# Side-chain replacements in a minibinder against a putative MarR family regulator

Target, a putative MarR family transcriptional regulator from Pseudomonadaceae: MEAFFFGYQAFTSKPDEILARRGLSRVHHRILFFIAKYPGLSVKQLLGYLGVTKQALNTPLRQLIEMKLVESVAASDDKRKRLLGFTAEGAKLEQALRREQARLLRRAFGEAGADAVQGWLAVNQALCTARQNDTDD

Starting binder, 68 residues: GAEEILEAMGEVGYRVLMTGMNYAELMKANEGDDSEEAKAIDELAEKLSQEAMAEFEKLFKAFKKADQ

Predicted structure:
């Protein structure tokens, strides 16, 4: 019980601190993540990935644009389609969030060793399969 | 070698956690919503999480061979 709680805190504490210094939250982190993963992501696609209403997305996305972390440009093939990308500062912020968590994971995997990582994968896969079976009745 | 695979596992592990957290948030938000829109959103989120896990599994298999 304690190990799970402190592991979660260790994983999230630095990204939350980085975000909070700029008045940002985890929804902003999710936006930055998808823009990094899918260069040239449209606003419509982002809505699909986040699974939120356009109203729910508009405020945090506008905040990132106003802070000059994200930019929105018209697509060359449809000027009503908005494509999202990072500014230099937005890219730095996303890298800072990602590097801290990736570094922590790399260290934890290396210290725990292959058998522990296998166990972690197996438990997560088993939980995923059990839920699907329950819903497929 | 093993060091490079471990670094990649950290990067892909990050994506596993971010996509997993996204899927968990959407399942909570869509609880009890039987609409086709909610189903499509949940299916996409699940697919992204499963893809990250599959990528991680490939790296991990390579790590096990290199770490022996």

The site was mostly helical. Binder helix 1 lay against target residues including F11, R30, F33, R98, L105 and F109, while helix 2 met target Y49 and the stretch from A114 to Q125. All structures and binding effects described here were computed, and none was measured.

## L to R at position 17 and N to W at position 22

Predicted binding was, in short, far worse than that of the starting design, the initial running best. Binder L17 had rested against target F11 and L105, and binder N22 had hydrogen-bonded to target R30 and the Y49 backbone. No reliable pose emerged; either buried charge or added bulk could have been responsible.

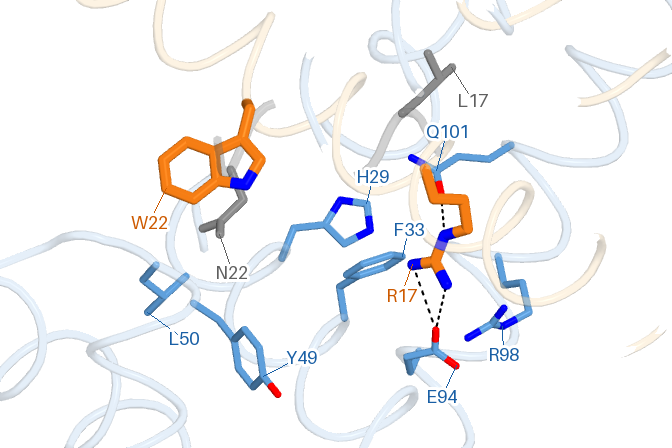
Binder replacements L to R at position 17 and N to W at position 22 near target H29, F33 and Y49, with old side chains gray, new ones orange and target residues blue. Here and below, any dashes link polar atoms that lie close in one sampled model; the description keeps to bonds found in a majority of the models.

## M to S at position 18 and T to L at position 19

The computed binding verdict was strongly unfavorable. Both original residues had contacted target F33, with binder M18 also reaching target H29. The mutant could not be placed confidently, perhaps because serine was too small and polar to cover these rings.

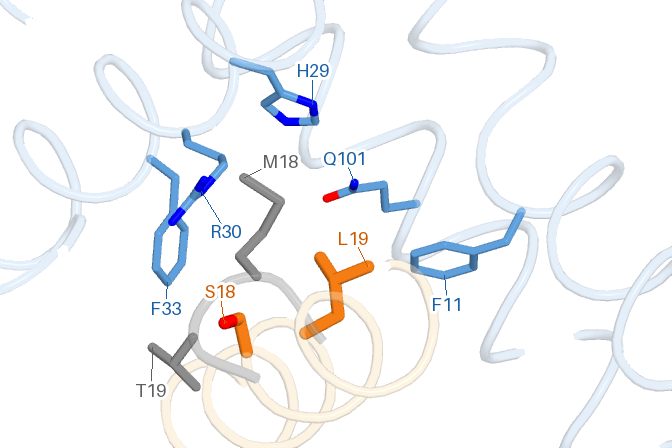
M to S at position 18 and T to L at position 19, beside target H29 and F33.

## L to G at position 6, E to Y at position 57 and D to Q at position 67

Set against the running best, this mutant showed inferior predicted binding. Binder L6 had covered target R106, F109 and G110, binder E57 had hydrogen-bonded to target Q125, and binder D67 had been peripheral. The new pose was uncertain, but glycine plausibly cost both packing and helix stability.

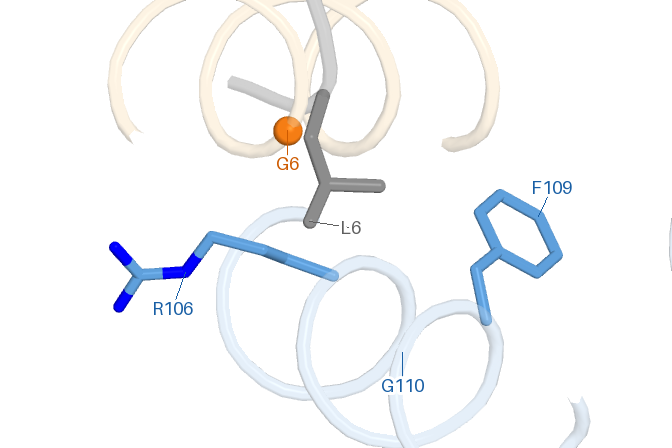
L to G at position 6, beside target R106, F109 and G110.

## L to K at position 17 and Y to G at position 23

With these replacements, recognition of the target was predicted to deteriorate sharply. Glycine removed a side chain that had hydrogen-bonded to target R131, and no dependable pose remained. Like arginine, lysine probably suited the nonpolar surface of target F11 and L105 poorly.

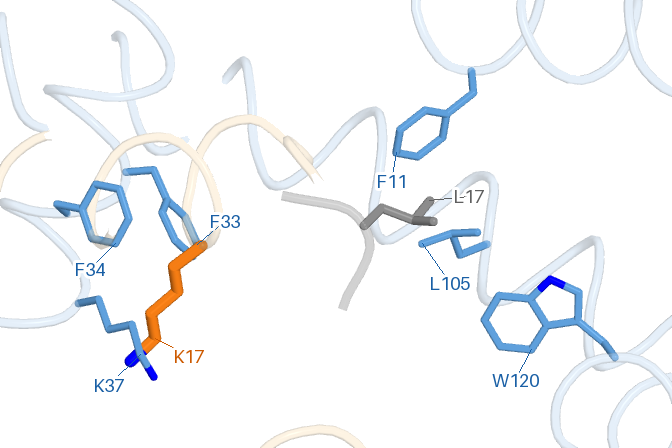
L to K at position 17, overlaid on the earlier pose with target F11, L105 and W120.

## Y to F at position 14 and N to L at position 22

In a word, modelled binding was worse. The replacements removed the groups that had hydrogen-bonded to target H29 (from binder Y14) and to target R30 and Y49 (from binder N22). The resulting pose was unreliable, and this mutant alone could not separate the two losses.

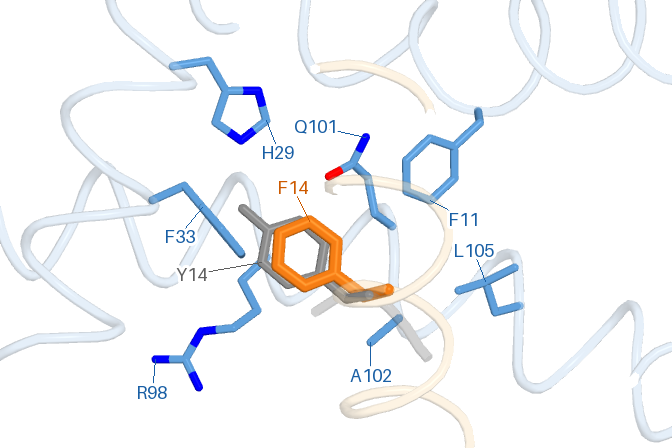
Y to F at position 14, among target H29, F33, Q101 and A102.

## E to I at position 7 and F to R at position 63

The verdict on predicted binding was heavily unfavorable. Binder E7 had only grazed target R106, and binder F63 had leaned on target A114. The mutant had no trustworthy pose, and these modest contacts did not explain so large a decline.

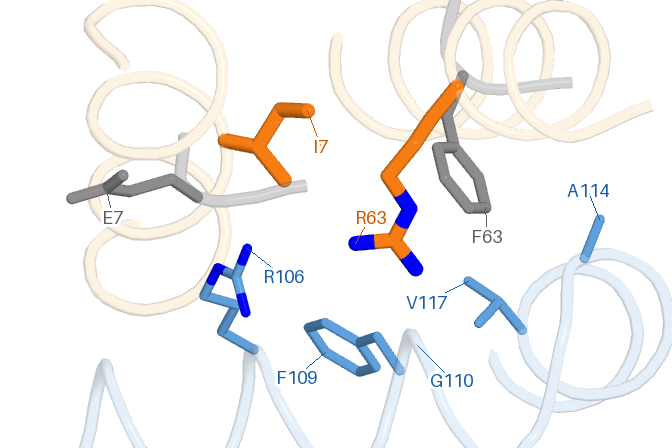
E to I at position 7 and F to R at position 63, overlaid on the earlier pose with target R106 and A114.

## G to L at position 10 and F to I at position 60

Compared with the running best, computed binding was far inferior. Binder G10 had lightly touched target A102, L105, R106 and F109, while binder F60 had covered target A114, V117, Q118 and L121. Leucine may have overfilled the space at position 10, although no reliable pose confirmed this.

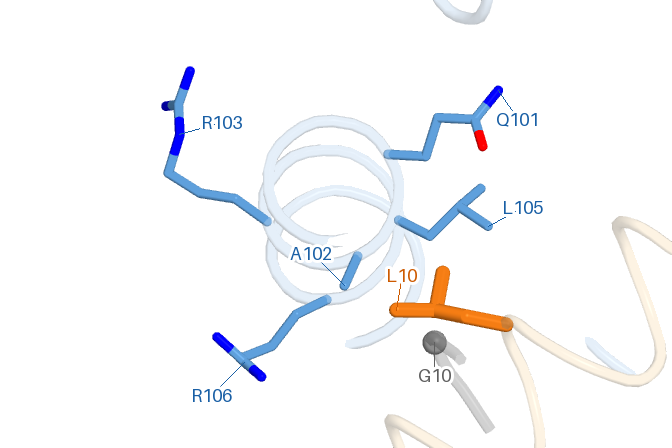
G to L at position 10, beside target A102, L105 and R106.

## Y to V at position 14 and L to V at position 26

Once these replacements were made, predicted recognition improved greatly, and the mutant became the running best. Binder V14 kept contact with target Q101 and A102 but gave up target H29, F33 and R98. Binder V26 only brushed target L50 and G51, where leucine had packed. These reduced contacts did not explain the gain; smaller side chains may have let the helix settle, as binder M18 now reached target F11.

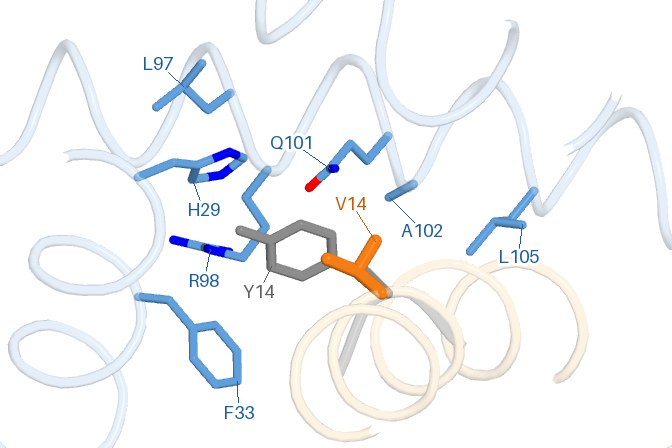
Y to V at position 14, among target H29, F33, Q101 and A102.

## Y to L at position 23 and E to M at position 46

The predicted effect was, in a word, neutral, and neither replacement was kept. Position 23 lost its hydrogen bond and most of its contact with target R131, while binder M46 gained target Q132. Loss and gain may have cancelled.

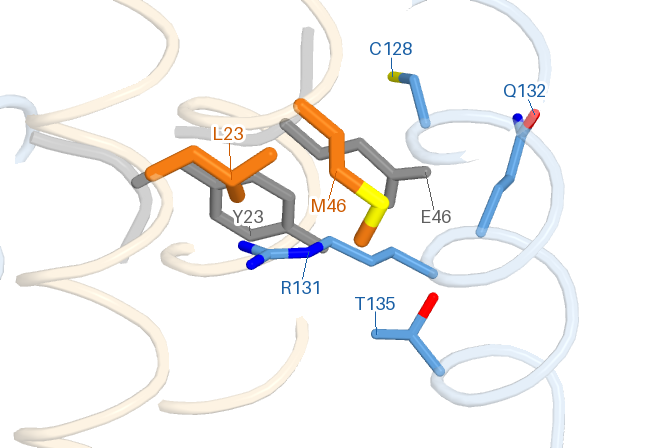
Y to L at position 23 and E to M at position 46, near target C128, R131 and Q132.

## E to P at position 11 and F to N at position 63

For this pair, the modelled binding verdict was strongly unfavorable. Binder E11 had formed a salt bridge with target R98, whereas binder F63 had by then only skimmed target A114. No credible pose resulted; proline removed the charge and probably also distorted helix 1.

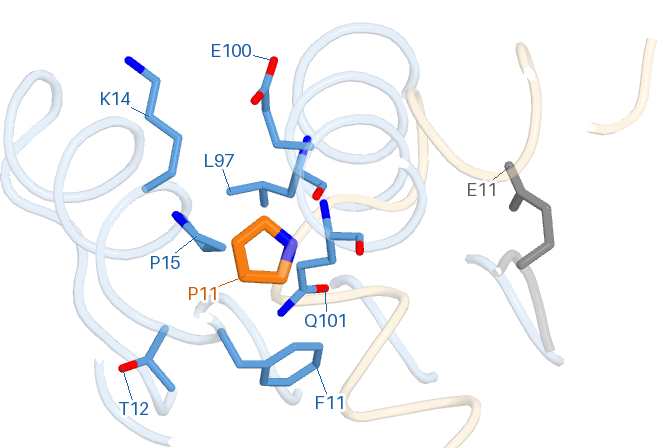
E to P at position 11, overlaid on the earlier pose with target L97, E100 and Q101.

## M to F at position 9 and L to F at position 48

Against the running best, predicted binding proved far inferior. Binder M9 had contacted target F109, and binder L48 target F34 and Y49. The mutant's placement was uncertain, but either rigid ring may have crowded its aromatic neighbors.

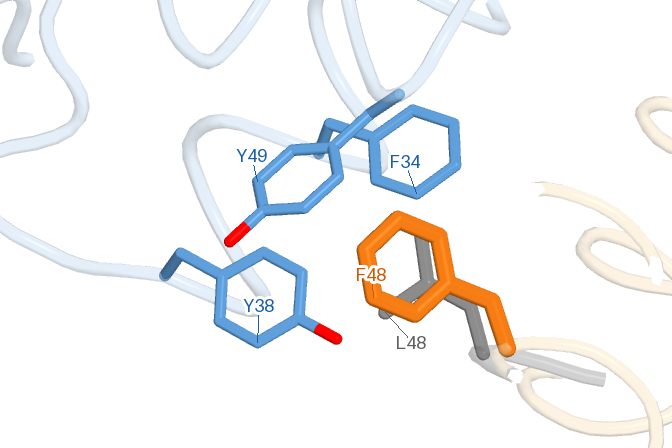
L to F at position 48, beside target F34, Y38 and Y49.

## M to Q at position 9 and R to E at position 15

With this pair in place, computed recognition deteriorated greatly. Binder E15 exchanged a like-charge approach to target K37 for salt bridges with target K37 and R98. However, binder E11 lost its own bridge to target R98, and binder Q9 scarcely reached target F109. These losses may have outweighed the better charge match.

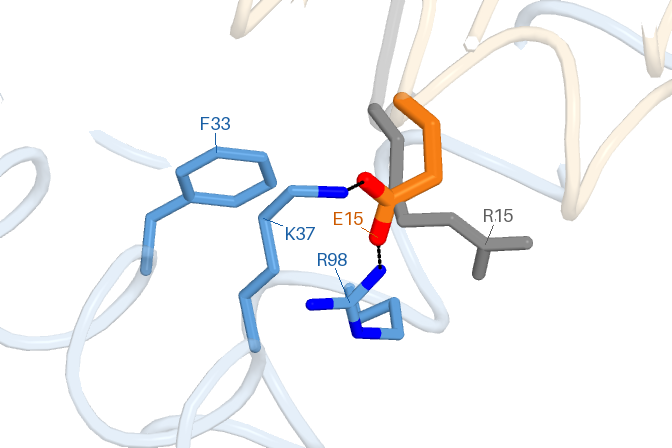
R to E at position 15, beside target F33, K37 and R98.

## E to Y at position 11 and N to I at position 22

Put simply, predicted binding was worse. Binder Y11 still touched target R98 but formed no salt bridge, and binder I22 lay against target R30, F33 and F34 without asparagine's hydrogen bonds. Packing apparently did not substitute for the polar pairings.

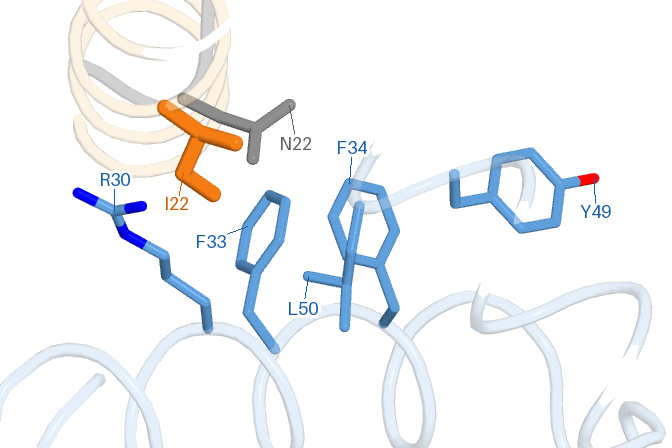
N to I at position 22, among target R30, F34 and Y49.

## I to R at position 41 and F to L at position 60

Here the computed binding verdict was favorable, and both replacements entered the running best. Binder R41 packed against target G51, which isoleucine had only grazed. Binder L60 retained target A114, V117 and Q118, and its smaller size may have allowed the contacts that binder F63 and K64 gained with target A114.

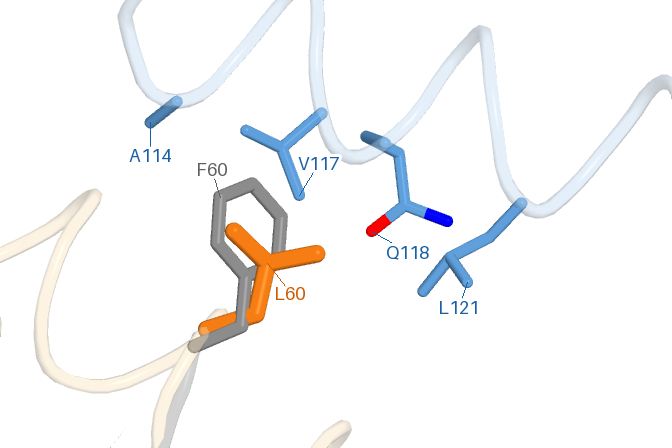
F to L at position 60, beside target A114, V117 and Q118.

## M to A at position 9, R to Q at position 41 and K to R at position 64

Beside the running best, this mutant was inferior in modelled binding. Positions 9 and 41 kept their partners, but binder R64 lay against target Q118 without lysine's salt bridge to target D115, and binder L60 lost target A114. Those losses, or alanine's smaller surface against target F109, could have accounted for the decline.

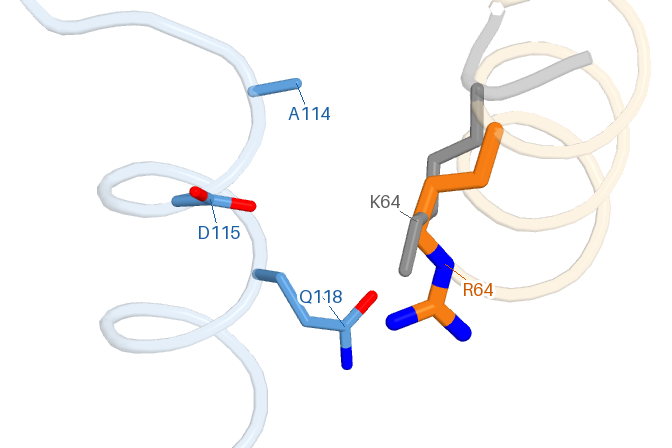
K to R at position 64, near target A114, D115 and Q118.

## R to D at position 15, E to M at position 46 and D to L at position 67

With these replacements, recognition was predicted to improve, and all three were carried forward. Binder D15 formed salt bridges with target K37 and R98, probably relieving repulsion; unlike the earlier glutamate, it came with binder M9 intact. Binder M46 settled against target C128 and Q132, while binder L67 hardly touched target A114. No single replacement could be credited.

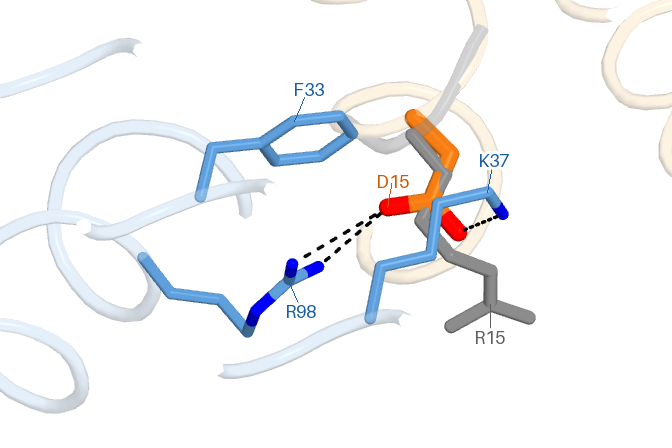
R to D at position 15, beside target F33, K37 and R98.

## L to K at position 48 and K to R at position 64

In a word, the computed effect was neutral, and the running best stood. Binder K48 kept target Y49 and traded target F34 for Y38, presumably using its long aliphatic stem. Binder R64 this time preserved the salt bridge to target D115.

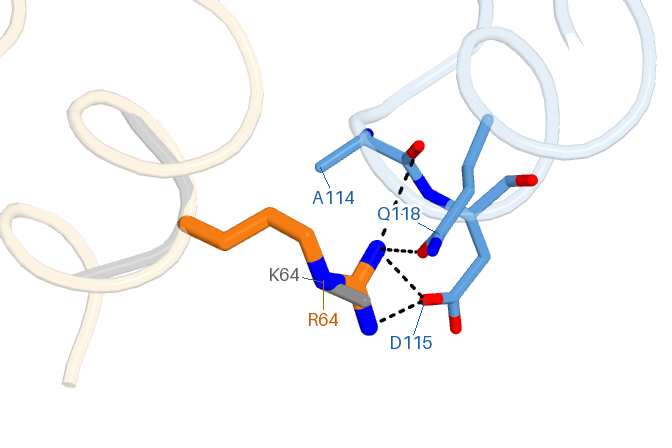
K to R at position 64, with target A114, D115 and Q118.

## The overall best design and the preferences of the site

Overall best sequence: GAEEILEAMGEVGVDVLMTGMNYAEVMKANEGDDSEEAKARDELAMKLSQEAMAEFEKLLKAFKKALQ

This design carried V14, D15, V26, R41, M46, L60 and L67 as replacements, and was predicted to bind far better than the start, with a confidently modelled interface.

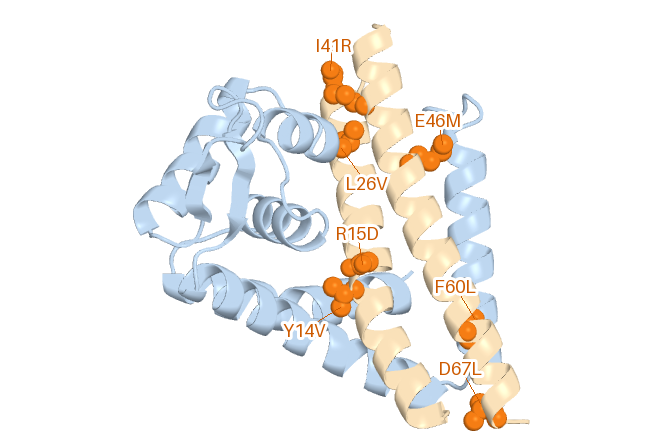
The final complex, with the target pale blue, the binder pale orange and side chains that differ from the start as orange spheres.

Because replacements came in groups, preferences at single positions remained inferences. The predictions favored a nonpolar face on helix 1, with binder L6 and M9 against target F109, binder L17 against target F11 and L105, and binder M18 against target F33. On helix 2, binder F56 (never varied) and L60 covered the region around target V117, and binder M46 reached target C128 and Q132. Compact residues were favored at binder positions 10, 14 and 26.

Around this face, the predictions favored acids at binder positions 11 and 15 near target R98 and K37, asparagine at position 22 for hydrogen bonds to target R30 and Y49, and a basic residue at position 64 paired with target D115. They disfavored mutants carrying positive charge at binder position 17, hydrophobic residues at 22, substitutes for methionine at 9 or 18, polar residues at 63, bulk at 10, or a new glycine or proline within helix 1.